Engineer: The target is the multimeric flavodoxin WrbA from Clostridium, possibly one domain of it: MKILLICDKDKRTIPSEVLKKDLLEFFSYKNFETKVIEAGRNSFKHCIGCFSCWIKTPGKCVLKDSMSEVNKSYINSDIVIYLTPIIFGQYSANIKTIIDRAQPYCLPFFKVINGVIKHPLRYEKNPKEIIVAYGDDVTKEEKSTFQDLIDNHGRNYRDVFYSLKIEDNKKILDDLKKII

The starting binder is a nanobody: QVQLQESGGGLVQAGGSLRLSCAASGGTFSTYVAGWFRQAPGKEREFVAASTSSGSTTYYADSVRGRFTISRDNAKNTVYLEMNSLKPEDTAVYYCAAVRTRSSSDDEDGGKTFWGQGTQVTVSS

Here is the predicted structure of the unmutated complex.
């Protein structure tokens, strides 16, 4: 089992740091091959929307940074977990940058998938994606907005979990153990 | 609700040690996960350490692991950060933080982080 954990380096809470360590401890106990990526404000260049990864350099971004290593890790993983804060009902900028740079995974044509117009994925085998969203002052409206984002964005099956208070973490861990 | 007051900051030479304290009032640390964050000028606030309400499990940022120790004395309603082998890059304002371990359906503070006012730590080379 190969696990990629993608975290926001800058926006952290006590519940999120506790959950992260407990997850890593569980993965170590199971002898999973685990890679952790800490996404910071300047870790990766933003996607410029050029679409070269579809046409000129299929499956590869023209931007030269460490994002190519992240993309390799992504496609070689069985499970990818995004540990992201909720910022005004959205991903953080740090996590969003990684998500936006996922354009090399898409083919340059459109399909209707679950009632949404999307690009098909370039590879037949893709990791299962899991979202763990957190925050210490998240409103019901922000949570609902974030859930709508996930419901309309997913190219893969996406389970989403909310770590909004410390007591949420036990249930999240128990549920994750069932699906990993 | 719970109020947090840090103390023990100051000026220390590189390689030195300090002990920070965080005293709680209006609540008891036995019902909180408590921890420390720090913020250097021009940088984002970063996680340092946390302790479960009983103290049975502790968590550390990689940058401080092996050098810093979080502990608590619930009888004194106080959480500590013991800082050893201090480096100039440890220079920051250190903030005590706490989150409630349990909430009821009517507890609006269940997800809230409570913060202290901060204490300055300066490590000279």
């Amino acid at each position: 089992m190969k696990i990629l954990l993608i975290c926001d380096k800058d926006k952290r809470t006590i519940p999120s740091e506790v959950l992260k360590k407990d997850l890593l401890e569980f993965f170590s106990y199971k002898n999973f091959e685990t890679k952790v990526i800490e996404a910071g404000r300047n870790s990766f260049k933003h996607c410029i929307g050029c679409f070269s990864c579809w046409i000129k350099t299929p499956g590869k971004c023209v931007l030269k940074d460490s994002m190519s290593e992240v993309n390799k890790s992504y496609i070689n993983s069985d499970i990818v977990i995004y540990l992201t804060p909720i910022i005004f009902g959205q991903y953080s900028a740090n996590i969003k940058t990684i998500i936006d740079r996922a354009q090399p995974y898409c083919l340059p044509f459109f399909k209707v998938i679950n009632g949404v117009i999307k690009h098909p994925l370039r590879y037949e085998k893709n990791p299962k994606e899991i979202i763990v969203a957190y925050g210490d002052d998240v409103t019901k409206e922000e949570k609902s907005t974030f859930q709508d984002l996930i419901d309309n964005h997913g190219r893969n099956y996406r389970d989403v979990f909310y770590s909004l208070k410390i007591e949420d973490n036990k249930k999240i861990l128990d549920d994750l153990k069932k699906i990993i | 609700q719970v109020q947090l007051q840090e103390s023990g900051g100051g000026l220390v030479q590189a390689g030195g040690s300090l002990r920070l304290s965080c005293a709680a009032s209006g609540g008891t640390f036995s019902t909180y996960v408590a921890g420390w964050f720090r913020q250097a000028p021009g940088k984002e606030r970063e996680f340092v350490a946390a302790s479960t309400s009983s103290g049975s499990t502790t968590y550390y940022a990689d940058s401080v692991r092996g050098r810093f120790t979080i502990s608590r004395d619930n009888a004194k309603n106080t959480v500590y950060l013991e800082m050893n082998s201090l480096k100039p890059e440890d220079t920051a304002v250190y903030y005590c933080a706490a989150v409630r371990t349990r909430s009821s359906s009517d507890d609006e503070d269940g997800g809230k982080t409570f913060w202290g006012q901060g204490t300055q730590v300066t490590v000279s080379s």

Where do they meet?

Analyst: Every structure here, and every rise, fall or lack of change, is a computed estimate rather than a measurement. Numbering is sequential along each chain, with no antibody scheme.

The target offers a hydrophobic patch of helical residues, I14, P15, V18 and I166, bordered by charged ones such as K21, D22, D136, K165 and E167. The binder meets this site with all three CDR loops and part of its framework.

Engineer: The first round makes the binder edits Y59→F, A98→L, V99→W and S103→N. What happens?

Analyst: Y59 in CDR2 lies against target V18 and hydrogen-bonds to D22. In CDR3, A98 grazes target I14, V99 covers I14 and P15, and S103 hydrogen-bonds to K165 and, through backbone, E167. Predicted affinity is far lower, and no reliable pose emerges. Altered hydrogen bonding or crowding could be responsible.

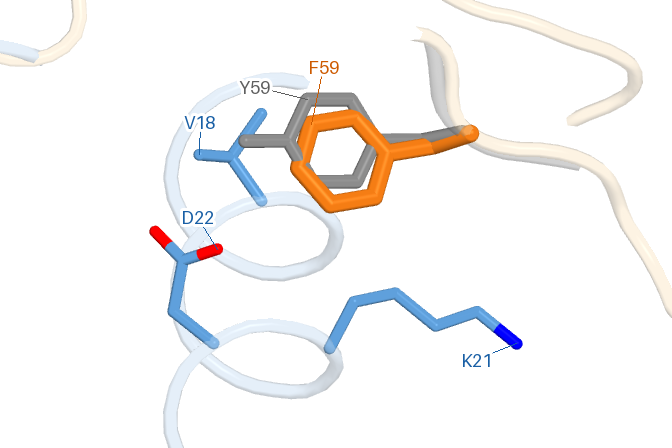
Y59→F overlaid on the parent pose near target V18, K21 and D22, with the old side chain gray, the new one orange and target residues blue. Each close-up shows one of several predicted models, with close polar atoms joined by dashes; the text follows the consensus of the predictions, so the two can differ.

Engineer: What about Y59→H, A98→T, R100→K and S103→L?

Analyst: This revisits three of those positions and adds R100, which brushes target I166. Again predicted affinity is much lower, with no dependable placement. Leucine cannot make serine's side-chain hydrogen bond, but no single edit can be blamed.

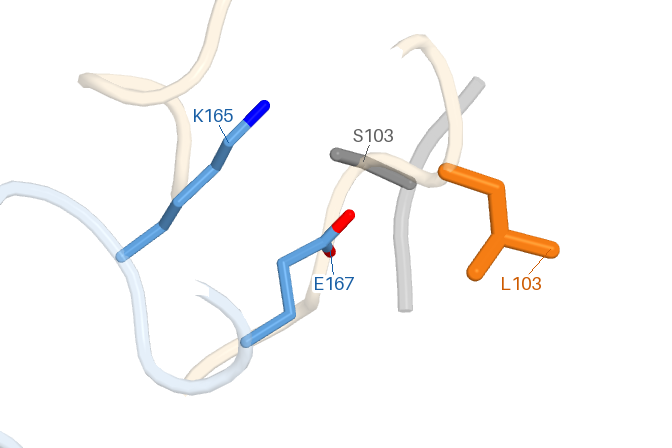
S103→L on the parent pose, beside target K165 and E167.

Engineer: And V33→R with V99→F?

Analyst: V33 in CDR1 rests on target I14 and I166, sharing I14 with binder V99. The pair gives far lower predicted affinity and an uncertain pose. The hydrophobic patch may not accommodate a charge, a large ring, or both.

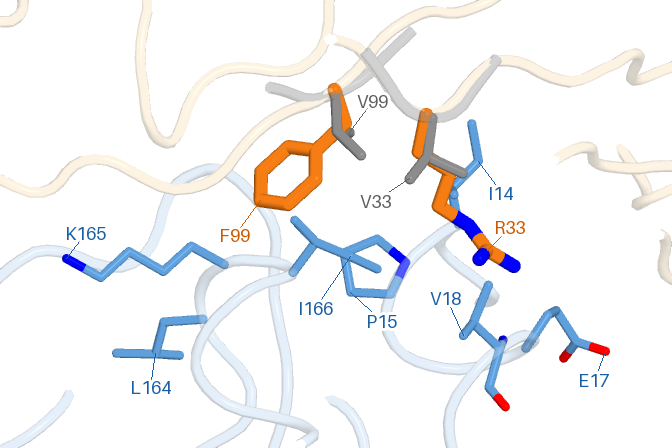
V33→R and V99→F on the parent pose, around target I14, P15, V18 and I166.

Engineer: What does D109→I do?

Analyst: D109 in CDR3 has no lasting contact with the target. With isoleucine, predicted affinity is higher, and this becomes the parent sequence. I109 leans on target K140, plausibly using the hydrocarbon stretch of the lysine. Binder T113 also trades its packing against target D136 for a backbone hydrogen bond to it.

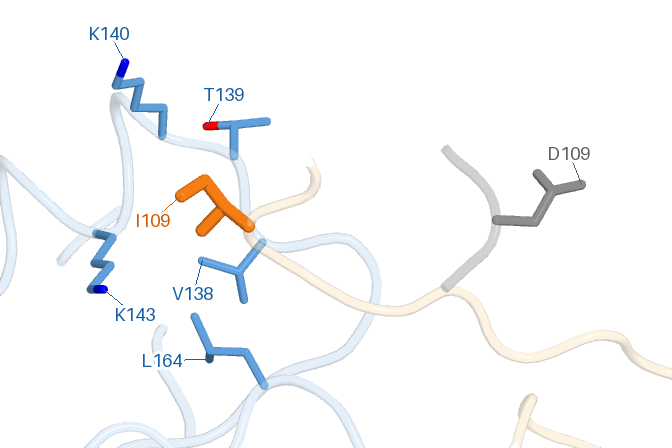
D109→I near target T139, K140 and K143, with the old binder overlaid on the new pose.

Engineer: Next come V33→L, G35→A, V99→I and S103→G.

Analyst: Both valines touch target I14, V33 also reaches I166, and G35 skims I14. S103 hydrogen-bonds to target K165 and E167. Predicted affinity comes out far lower, without a trustworthy pose. Three enlargements around I14 may crowd it, while glycine removes the serine hydroxyl.

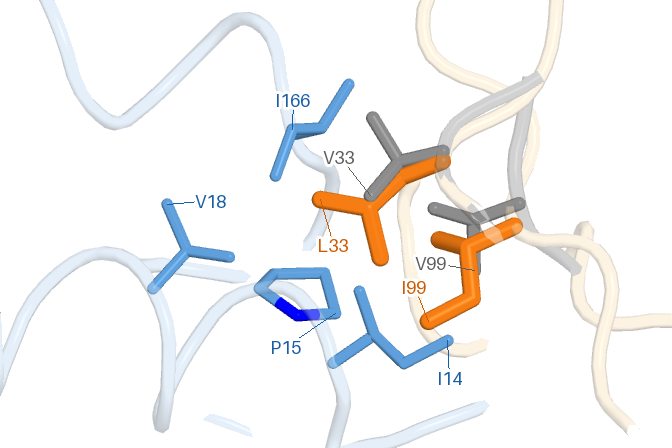
V99→I and V33→L on the parent pose, near target I14, P15, V18 and I166.

Engineer: How does V33→A fare alone?

Analyst: It shortens the side chain lying on target I14 and I166, and predicted affinity is lower. Alanine hardly reaches either, so lost packing is a likely cause. Binder T101 and I109 gain contact with target I166 and T139 respectively, but S103 loses a hydrogen bond to target E167, and T113 its backbone bond to D136.

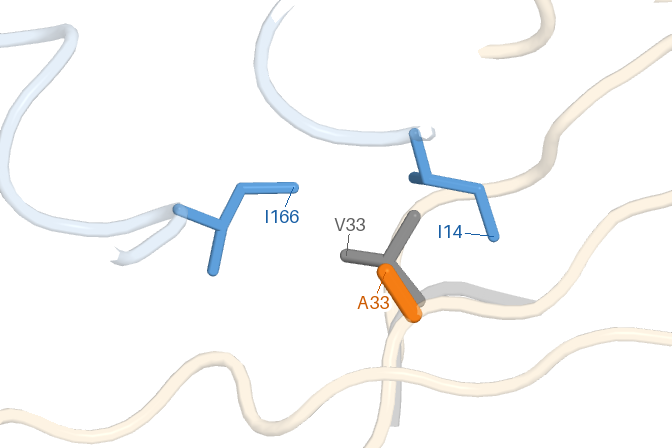
V33→A beside target I14 and I166.

Engineer: What about Y59→M, A98→S, G111→R and T113→S?

Analyst: Y59 spans target V18, K21 and D22, hydrogen-bonding to the last, and A98 grazes I14. In CDR3, G111 pairs backbone to backbone with target D137 and L164, while T113 hydrogen-bonds to D136. The result is much lower predicted affinity and no clear docking position. Disrupting several polar contacts together could explain it.

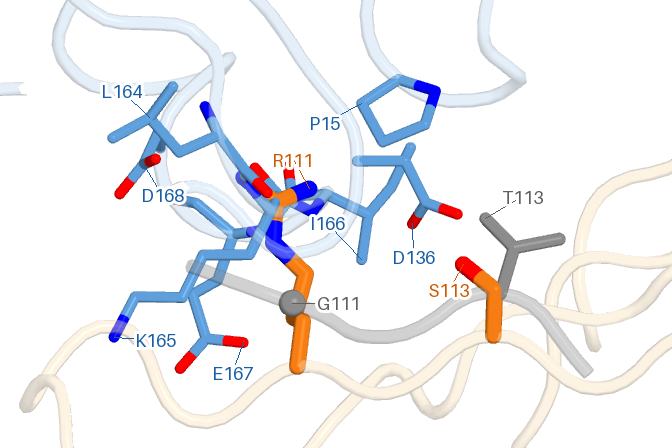
G111→R and T113→S on the parent pose, near target D136, L164 and K165.

Engineer: And A34→M?

Analyst: A34 in CDR1 has only marginal contact with target I14. Predicted affinity is essentially unchanged, so the parent sequence stays. Methionine is just as peripheral, which may be why. A salt bridge appears between binder K112 and target D137, without evident benefit.

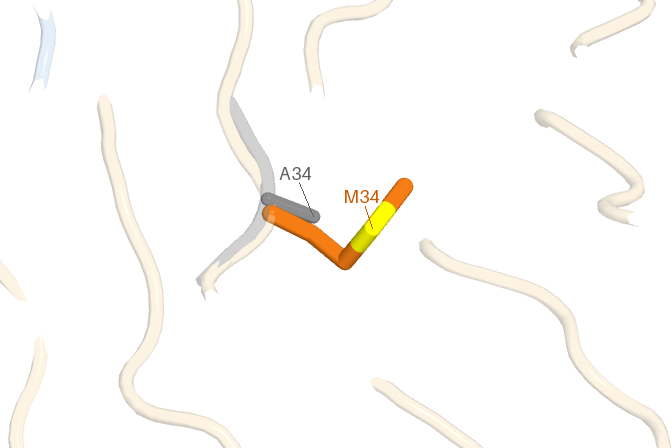
A34→M, with no target residue close enough to draw.

Engineer: What comes of V33→I?

Analyst: It adds one carbon to the valine facing target I14 and I166. Predicted affinity is lower. Isoleucine keeps both contacts, though framework F37 loses its contact with target R12. The extra bulk may shift the binder, but the local contacts do not explain the loss.

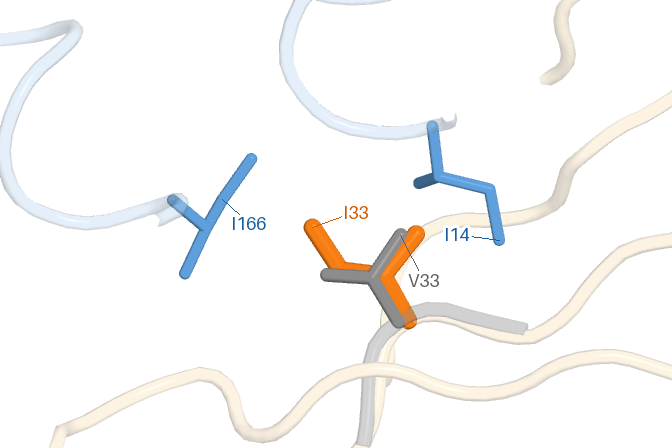
V33→I beside target I14 and I166.

Engineer: Now V33→A together with G111→S?

Analyst: V33 sits on target I14 and I166, and G111 holds target D137 and L164 through backbone alone. Predicted affinity is higher, and both edits enter the parent sequence. A33 again makes little contact. S111 keeps the backbone pairing, adds a hydrogen bond to the backbone of target L164 and nestles against K165. Since V33→A alone is unfavorable on the same parent sequence, the gain points to serine, probably through its hydroxyl.

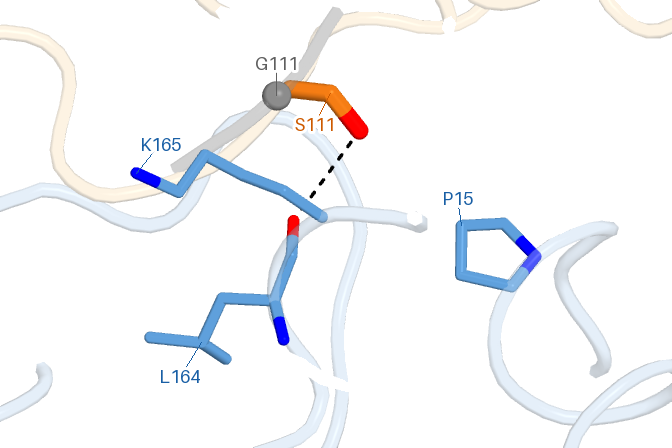
G111→S with target P15, L164 and K165.

Engineer: The next round has A33→S, A97→V, R102→W and S103→N.

Analyst: Both alanines lightly touch target I14, R102 brushes E167, and S103 bonds to K165 and E167. Predicted affinity is far lower, and the pose is unresolved. Every round replacing S103 has gone this way, suggesting its hydrogen bonds matter, though other edits always accompany it.

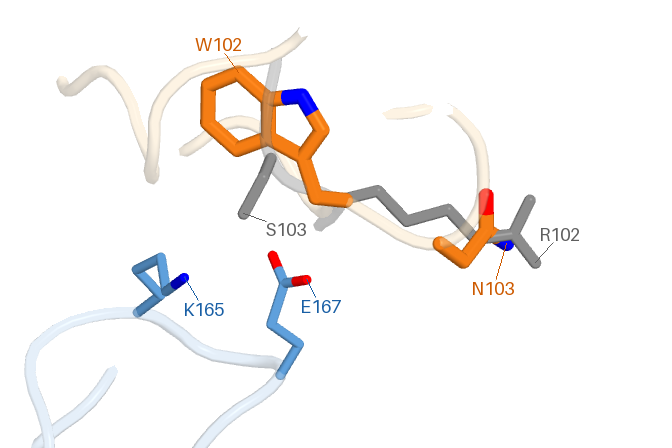
R102→W and S103→N on the parent pose, by target K165 and E167.

Engineer: What about Y59→F with T113→Y?

Analyst: Y59 rests on target V18 and K21 and hydrogen-bonds to D22, while T113 bonds to D136. These edits leave predicted affinity much lower, with no credible pose. Phenylalanine lacks the hydroxyl for D22, and tyrosine may be too large beside D136. Either could be the cause.

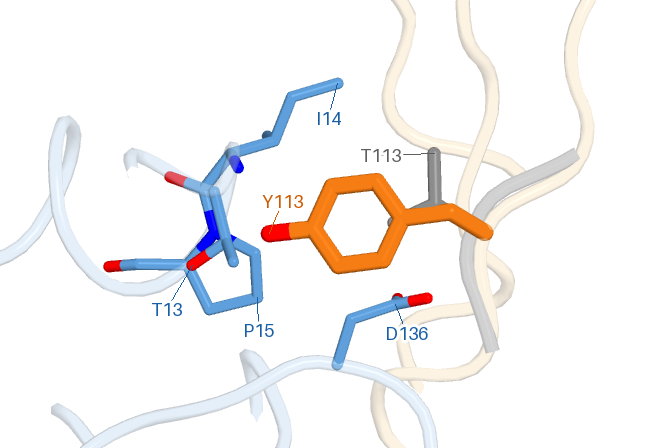
T113→Y on the parent pose, near target T13, I14, P15 and D136.

Engineer: And S111→F?

Analyst: S111 hydrogen-bonds with target D137 and L164 and touches K165. Phenylalanine gives lower predicted affinity. It retains the D137 and K165 contacts but loses the bonds to L164, and binder S103 loses its bond to K165. Binder I109 gains packing on target T139 and L164, apparently too little to compensate.

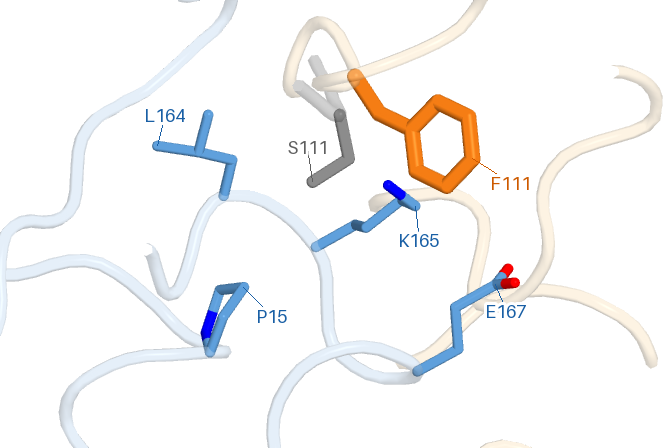
S111→F among target P15, L164, K165 and E167.

Engineer: How do A34→M, T52→V, S53→G and T101→D fare?

Analyst: A34 grazes target I14, and T101 in CDR3 grazes E167. T52 and S53 in CDR2 have no persistent contact. Predicted affinity is higher, so all four join the parent sequence. V52 now meets target I166, G53 remains out of contact, and M34 and D101 stay marginal. Swapping threonine's hydroxyl for a methyl plausibly suits the hydrophobic patch, but that edit is never isolated.

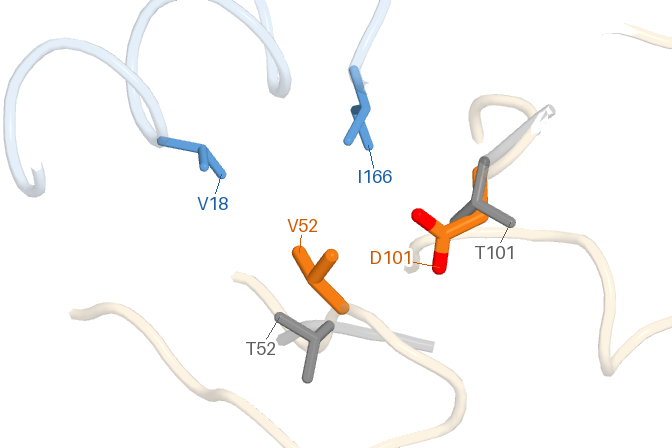
T101→D and T52→V with target V18 and I166.

Engineer: What does I109→V do?

Analyst: It trims the side chain resting on target K140. Predicted affinity stays about level, and the parent sequence keeps isoleucine. Valine touches target K140 and K143, so either branched hydrophobic residue seems to fit.

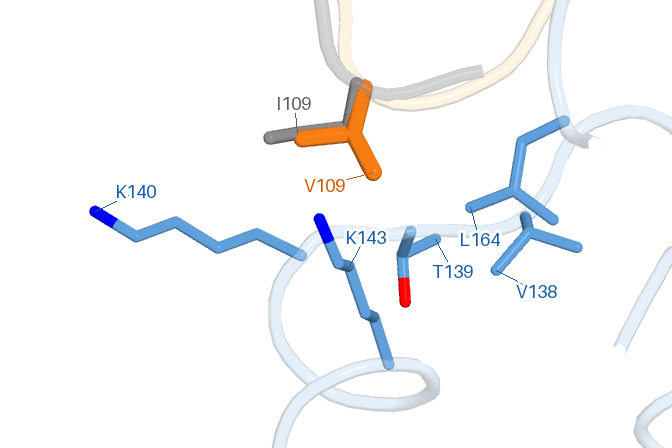
I109→V near target T139, K140 and K143.

Engineer: Which design is best overall?

Analyst: The one carrying V33→A, A34→M, T52→V, S53→G, T101→D, D109→I and G111→S. Its predicted affinity is far higher than the starting binder's, and its interface is modelled with confidence.

Its sequence is: QVQLQESGGGLVQAGGSLRLSCAASGGTFSTYAMGWFRQAPGKEREFVAASVGSGSTTYYADSVRGRFTISRDNAKNTVYLEMNSLKPEDTAVYYCAAVRDRSSSDDEIGSKTFWGQGTQVTVSS

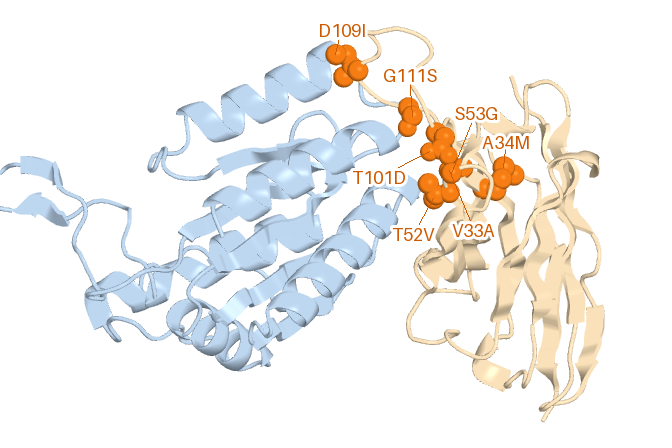
The whole final complex, with the target pale blue, the binder pale orange and side chains that differ from the start as orange spheres.

Engineer: So what does this target want from a binder?

Analyst: The predictions favor modest hydrophobic side chains over the central patch, with binder V99 on target I14 and I166, and binder V52 on I166. At binder position 109, they favor isoleucine or valine against target K140. The unedited framework supplies F37 on target R12, T13 and I14, F47 on target E17, and D62 in a salt bridge with target K21.

Around the patch, they favor hydroxyl-bearing binder residues: Y59 for target D22, S103 for K165 and E167, S111 for the L164 backbone, and T113 for D136. The evidence is most direct for S111, since the others change only in combinations.

They argue against bulk at binder position 111, enlarging position 33 beyond valine, and combinations that enlarge V99 or replace those hydrogen-bonding residues. Alanine at 33 is carried along with S111, but alone it lowers predicted affinity, so its presence in the best design is no reason to copy it.